# Designing a minibinder against a bacterial FHA domain-containing protein

The target, a bacterial FHA domain-containing protein: MVKLVLSFQGVLVREYALDRPVLTIGRHQENDIVIDHMGVSGTHARVAVDGQSVILTDLRSTNGTYVNGHRVTEAELRPNDWISIGKHILTFKAGAR

The starting binder, 79 residues long: PSKKEAWAVFGDLLEAEQKAQQKYEEAALFAPDFRQILIELEQGGDPEVILKKIKKLRKRFEKAMAKAKKKKAANGGNQ

Predicted structure:
Amino acid sequence: MVKLVLSFQGVLVREYALDRPVLTIGRHQENDIVIDHMGVSGTHARVAVDGQSVILTDLRSTNGTYVNGHRVTEAELRPNDWISIGKHILTFKAGAR
Amino acid sequence: PSKKEAWAVFGDLLEAEQKAQQKYEEAALFAPDFRQILIELEQGGDPEVILKKIKKLRKRFEKAMAKAKKKKAANGGNQ
Repeated sequence: MVKLVLSFQGVLVREYALDRPVLTIGRHQENDIVIDHMGVSGTHARVAVDGQSVILTDLRSTNGTYVNGHRVTEAELRPNDWISIGKHILTFKAGAR
Repeated sequence: PSKKEAWAVFGDLLEAEQKAQQKYEEAALFAPDFRQILIELEQGGDPEVILKKIKKLRKRFEKAMAKAKKKKAANGGNQ
């Protein structure tokens, strides 16, 4: 199954299974992936699972969403891609199961 | 230098680079360098060696951003 692994300064914070068609990322508690940091927009980004494709979309965040160091509006994630939101890193993992 | 120190310094630089990407397209040219540092940190490389690389990248990055800032100011500041 596919997941996003959230870390801060090299320390694991949480793993999130991408078990729904759309998951939101942001500072507010109602997000599926909560990053409780002032540099993160309330609703910052979304991840959509469409078959075997995983699409990350920036939701007009204040500070941007970055994949492998590049600012993106939208990106198809590949295994081991790094999503940077401020100092937080979400790593895309696509295991065999 | 500790692994935690290298991560903290890298995190601060990464945040600065993200803010710079909002203002200066030249900042995005450094994305591969930032990715390489992150790879080395995650692989558990020698924190002293990695921290030296981060500091060298920071100097290069800050110099490039100062140049980009001067270029942008010159375009708008001649009044």

The site combines target strand residues, including Trp82, Ser84 and Ile89, with loops carrying Gln9, Gly10, Asn63, Tyr66, Asn68 to Arg71, Gly86 and Lys87. The binder meets this surface with helices 1 and 2. All structures and binding outcomes here are computed, not measured.

Each round compares a mutation with the parent sequence, meaning the best design so far.

## Round 1: p.Glu17Phe

Q: What does p.Glu17Phe do to binding?

A: It strengthens predicted binding and is carried forward. In helix 1, glutamate only grazes target Gly69, whereas phenylalanine packs against it. Glycine leaves its backbone exposed, which probably suits a flat ring better than a charged group.

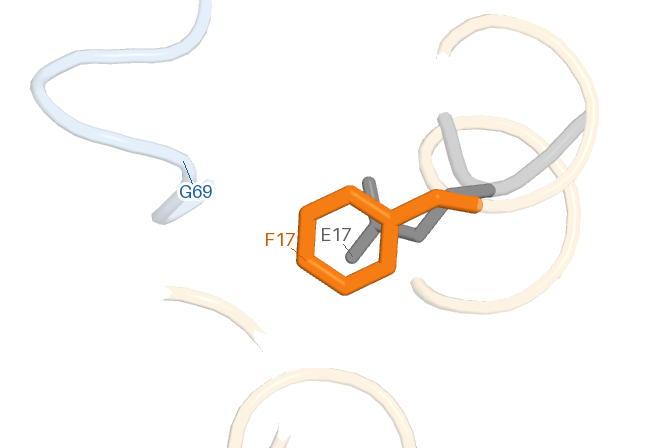
The p.Glu17Phe mutation beside target Gly69, with the old side chain gray, the new one orange and the target blue. In every panel, a dashed line is a polar contact in that particular model; only those that persist from model to model count as bonds in the text.

## Round 2: p.Ala28Asp

Q: My budget covers only variants that improve binding. Does p.Ala28Asp qualify?

A: It doesn't; predicted binding falls sharply. Alanine in helix 2 hardly reaches target His70, while aspartate packs against it and hydrogen-bonds to it. Elsewhere, however, binder Leu14 loses its packing with target Trp82, and binder Gln18 and Gln21 lose hydrogen bonds to target Ser84 and the Arg71 backbone, respectively. The local gain seems to unsettle helix 1.

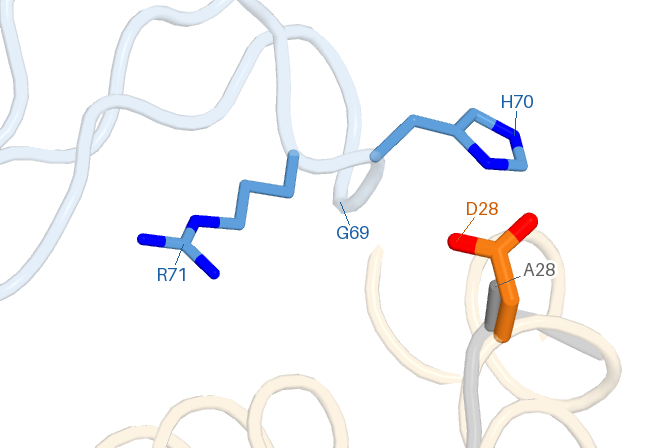
The p.Ala28Asp mutation with target Gly69, His70 and Arg71.

## Round 3: p.Arg35Ser

Q: Would one expect p.Arg35Ser to bind less well than the parent sequence?

A: No, better binding is expected, and the mutation is kept. Arginine in helix 2 rests against target Asn68 and Trp82. Serine still packs against Trp82 and adds hydrogen bonds to it and to the Asn68 backbone. A short hydroxyl side chain may fit these polar groups more neatly.

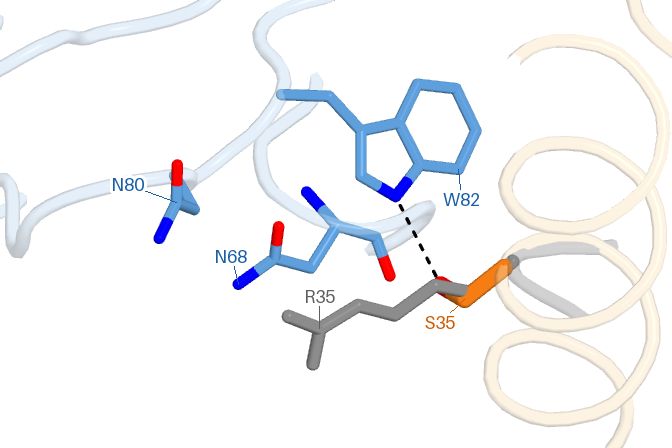
The p.Arg35Ser mutation with target Asn68, Asn80 and Trp82.

## Round 4: p.Gln22Leu

Q: How does p.Gln22Leu rate for binding?

A: It is predicted to be beneficial and joins the parent sequence. Glutamine in helix 1 hydrogen-bonds to target Tyr66 and the Asn63 backbone; leucine instead lies against target Asn63 and Arg71. Binder Gln18 also stops packing against target Gly86. Leucine's nonpolar contact plausibly outweighs hydrogen bonds for which water competes.

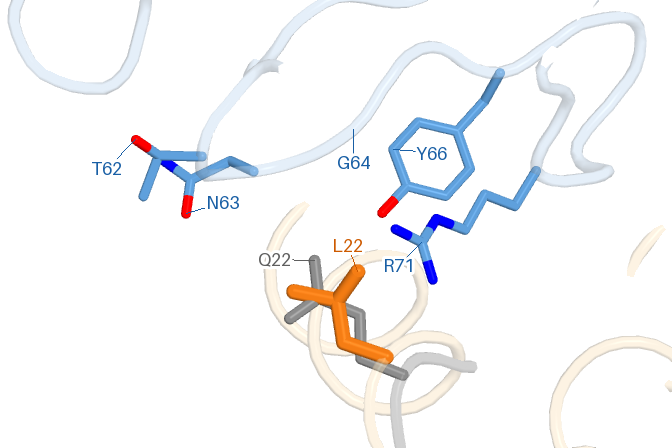
The p.Gln22Leu mutation with target Thr62, Asn63, Gly64, Tyr66 and Arg71.

## Round 5: p.Glu15Ser

Q: Does p.Glu15Ser improve or worsen binding?

A: It greatly worsens modelled binding. Glutamate in helix 1 packs against target Lys87, which serine scarcely reaches. Lost length, lost negative charge near the lysine, or both could be responsible.

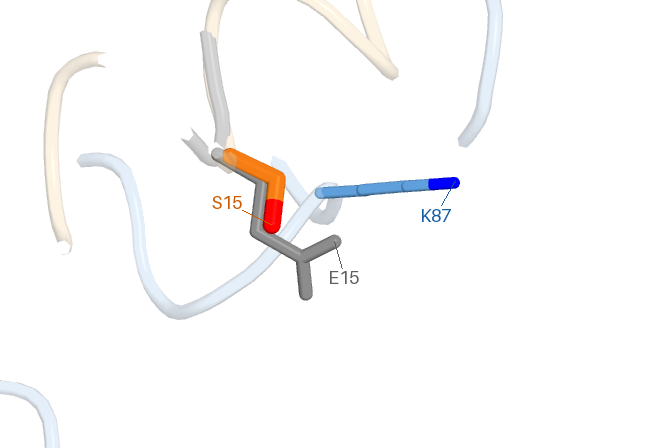
The p.Glu15Ser mutation with target Lys87.

## Round 6: p.Asn75Gln

Q: What effect does p.Asn75Gln have on binding?

A: Nothing notable; predicted binding holds steady, and the parent sequence stays as it is. Neither amide makes a lasting contact with the target from this position in helix 3.

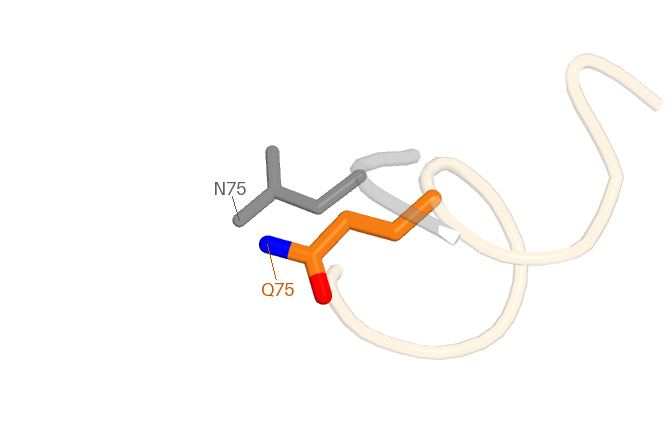
The p.Asn75Gln mutation, with no target residue near enough to draw.

## Round 7: p.Ala31Gly

Q: If I can afford only improved binders, does p.Ala31Gly qualify?

A: No, computed binding goes down. Alanine in helix 2 sits against target Gly69 and His70, while glycine merely brushes Asn68 and His70. Removing the methyl group probably leaves a gap and may loosen the helix.

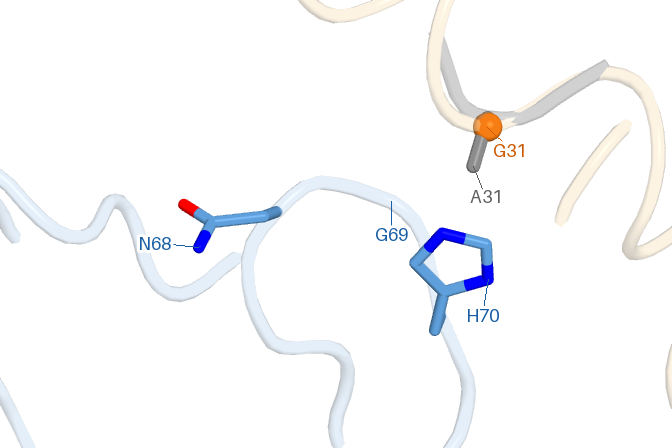
The p.Ala31Gly mutation with target Asn68, Gly69 and His70.

## Round 8: p.Leu22Val

Q: Should we anticipate weaker binding from p.Leu22Val than from the parent sequence?

A: Yes, weaker binding is predicted. Leucine in helix 1 spans target Asn63 and Arg71, but valine retains only Arg71. Both are hydrophobic, so the difference may lie in valine's shorter reach or its poorer fit in helices.

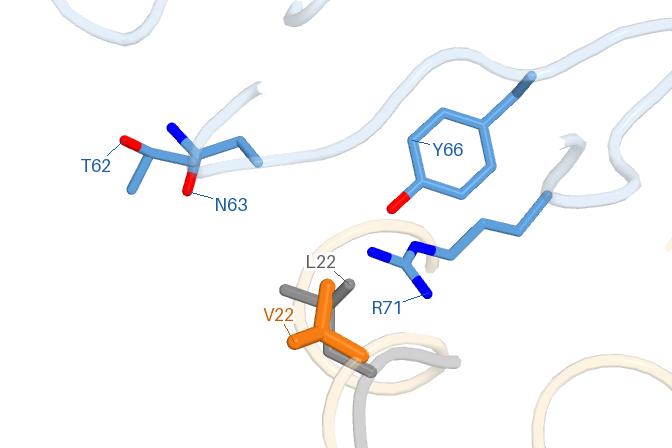
The p.Leu22Val mutation with target Thr62, Asn63, Tyr66 and Arg71.

## Round 9: p.Phe34Trp

Q: How would you rate p.Phe34Trp?

A: Harmful to binding, the prediction suggests. Either ring at this helix 2 position makes only glancing contact with target Trp82, so the contacts do not explain the decline.

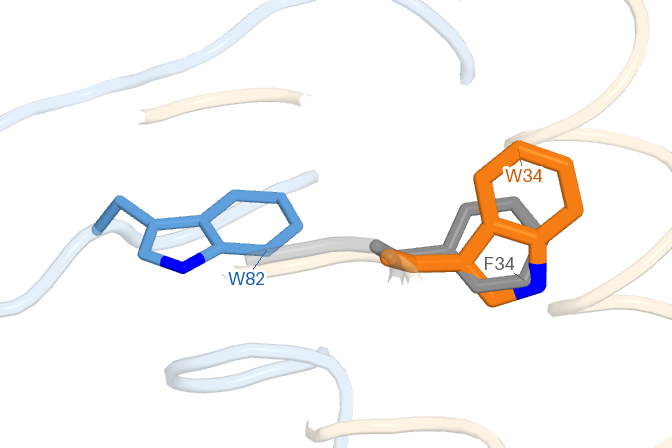
The p.Phe34Trp mutation with target Trp82.

## Round 10: p.Leu14Thr

Q: Can you tell me whether p.Leu14Thr helps or hurts binding?

A: It hurts predicted binding severely. Leucine in helix 1 leans on target Trp82, and the threonine variant cannot be placed reliably on the target. A smaller, more polar residue may remove a hydrophobic anchor, though there are no dependable new contacts to inspect.

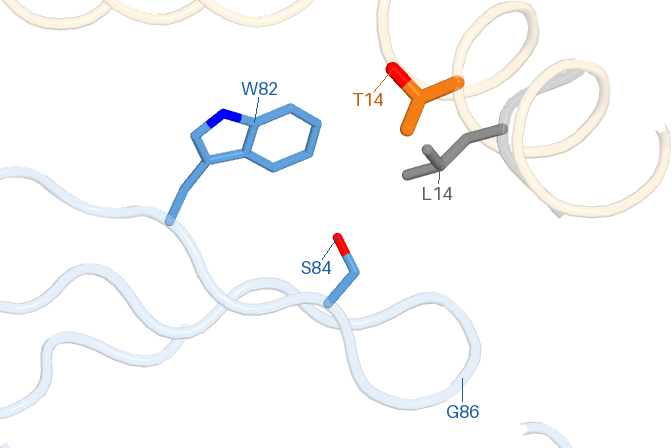
The p.Leu14Thr mutation with target Trp82, Ser84 and Gly86.

## Round 11: p.Ala31Gln

Q: What does p.Ala31Gln do to binding?

A: It greatly weakens computed binding. Glutamine keeps alanine's packing against target Gly69 and His70 and adds hydrogen bonds to His70 and the Asn68 backbone. One turn along helix 2, however, binder Ser35 loses both its hydrogen bond and its packing with target Trp82. The extra bulk may prop the helix away.

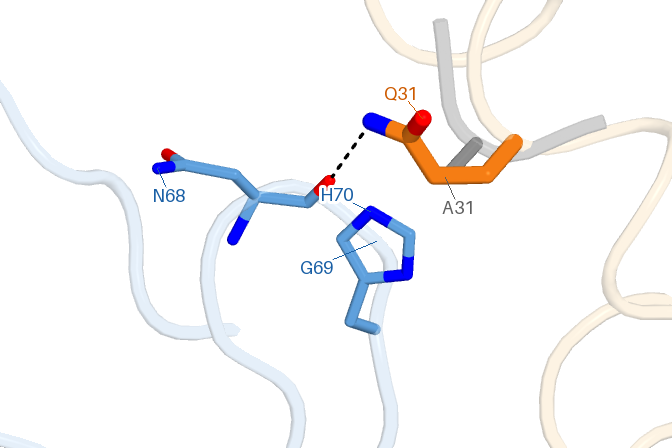
The p.Ala31Gln mutation with target Asn68, Gly69 and His70.

## Round 12: p.Gln18Leu

Q: Does p.Gln18Leu earn a place in a budget reserved for better binders?

A: It doesn't; modelled binding drops steeply. At this helix 1 position, leucine preserves the packing and backbone hydrogen bond with target Tyr66, but cannot make glutamine's hydrogen bonds to target Ser84 and the Gly86 backbone. A new salt bridge from binder Glu15 to target Lys87 does not compensate. Unlike position 22, this spot appears to need its amide.

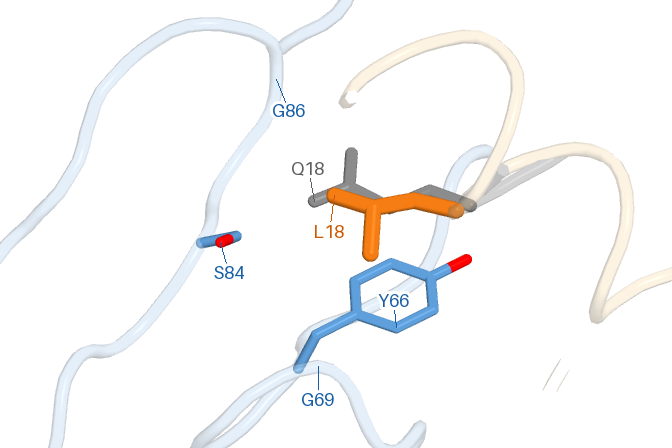
The p.Gln18Leu mutation with target Tyr66, Gly69, Ser84 and Gly86.

## Round 13: p.Ala31Met

Q: Would one expect p.Ala31Met to bind less well than the parent sequence?

A: Yes, far weaker binding is expected. Alanine tucks against target Gly69 and His70, whereas methionine yields no trustworthy bound arrangement. Taken with glycine and glutamine, this suggests that helix 2 has room here for a methyl group and little more.

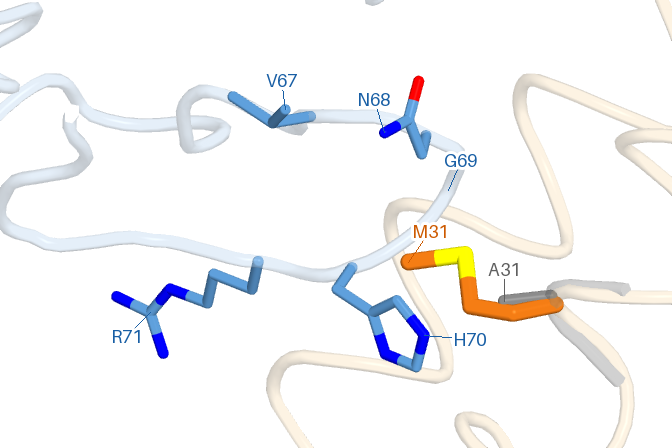
The p.Ala31Met variant laid onto the parent's pose, with target Val67, Asn68, Gly69, His70 and Arg71.

## Round 14: p.Gly11Tyr

Q: How does p.Gly11Tyr rate as a modification?

A: Very harmful to predicted binding. Glycine in helix 1 just skims target Lys87; tyrosine packs against target Gln9 and Lys87 and hydrogen-bonds to their backbones. Meanwhile, Lys87 loses its salt bridge with binder Asp12 and its packing with binder Glu15, and binder Gln18 loses its hydrogen bond to the target Gly86 backbone. The large ring apparently displaces more valuable interactions.

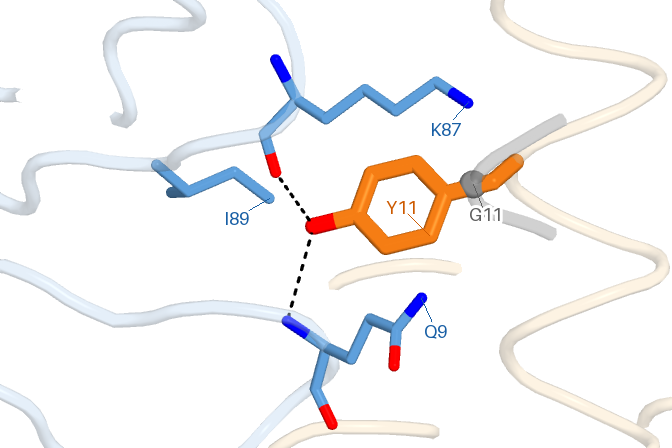
The p.Gly11Tyr mutation with target Gln9, Lys87 and Ile89.

## Round 15: p.Asp12Ala

Q: Does p.Asp12Ala improve or worsen binding?

A: It makes computed binding much worse. Aspartate in helix 1 forms a salt bridge with target Lys87, which alanine hardly contacts. Binder Gln18 regains packing against target Gly86, but the charge pair seems to matter more.

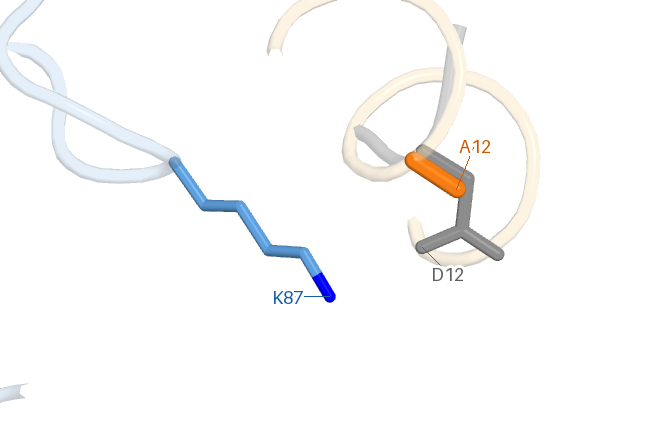
The p.Asp12Ala mutation with target Lys87.

## Round 16: p.Glu15Ala

Q: What happens to binding with p.Glu15Ala?

A: It is predicted to weaken sharply. Alanine, like glutamate, packs against target Lys87 from helix 1, so contacts alone do not explain this. Since serine also fares poorly, glutamate's charge or length probably matters, even without a salt bridge.

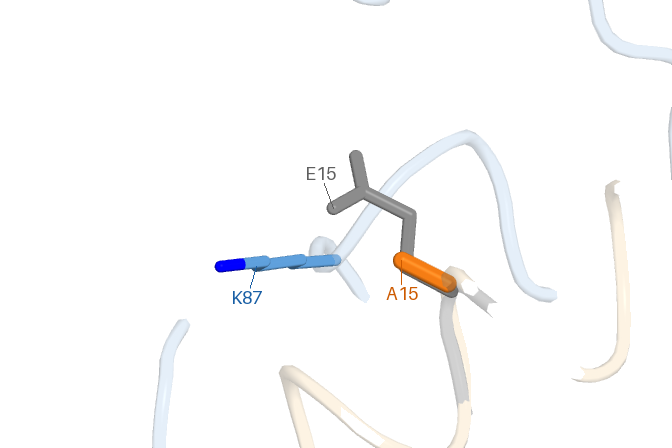
The p.Glu15Ala mutation with target Lys87.

## Round 17: p.Trp7Leu

Q: I can fund only variants that improve binding. Does p.Trp7Leu qualify?

A: No, predicted binding falls a long way. Tryptophan in helix 1 lies against target Gln9 and Gly10; with leucine, the binder's placement becomes uncertain. The broad ring may cover this loop in a way a smaller side chain cannot.

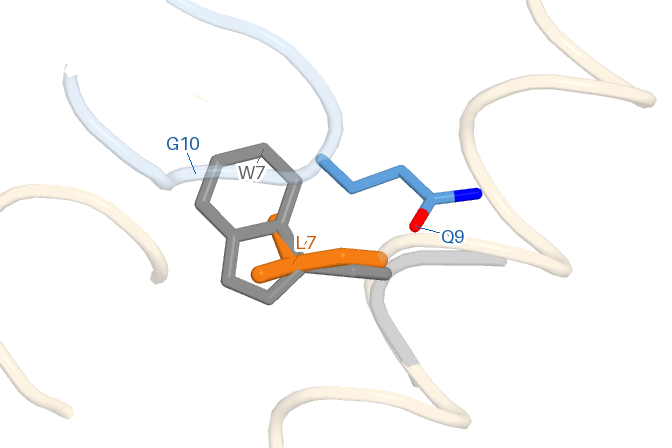
The p.Trp7Leu mutation with target Gln9 and Gly10.

## The resulting design: p.Glu17Phe/p.Gln22Leu/p.Arg35Ser

The best design carries the mutations from rounds 1, 3 and 4. It is predicted to bind far better than the starting binder, and its interface is modelled with confidence.

Its sequence: PSKKEAWAVFGDLLEAFQKAQLKYEEAALFAPDFSQILIELEQGGDPEVILKKIKKLRKRFEKAMAKAKKKKAANGGNQ

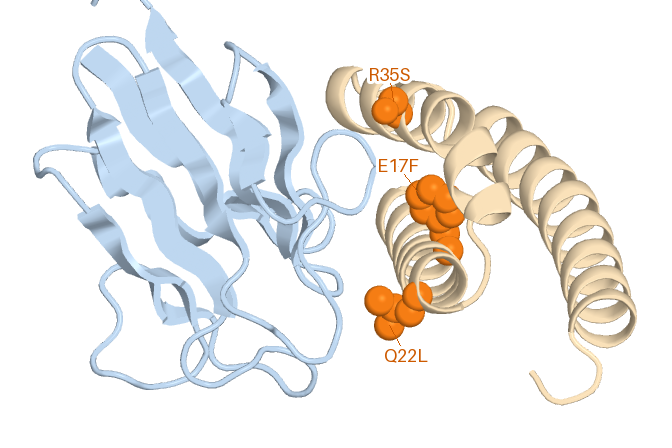
The whole final complex, with the target pale blue, the binder pale orange and the side chains of p.Glu17Phe/p.Gln22Leu/p.Arg35Ser as orange spheres.

## What this target wants from a binder

On binder helix 1, the predictions favor substantial packing side chains: Trp7 against target Gln9 and Gly10, Leu14 against target Trp82, Phe17 against target Gly69, and Leu22 across target Asn63 and Arg71. They also favor the amide of binder Gln18 for target Ser84 and Gly86, and acidic binder residues Asp12 and Glu15 beside target Lys87.

On helix 2, they favor small residues: Ala31 against target Gly69 and His70, and Ser35 hydrogen-bonding to target Trp82. Binder Gln21 (meeting target Tyr66, Gly69 and Arg71) and binder Leu38 (meeting target Trp82 and Ile89) also form part of the interface, though neither is tested by mutation.

The predictions argue against bulk at binder positions 11 and 31, glycine at 31, aspartate at 28, tryptophan at 34, and trimming the side chains at 7, 14 or 22. They favor new contacts that leave the main interface intact, since an added hydrogen bond can cost more elsewhere than it gains.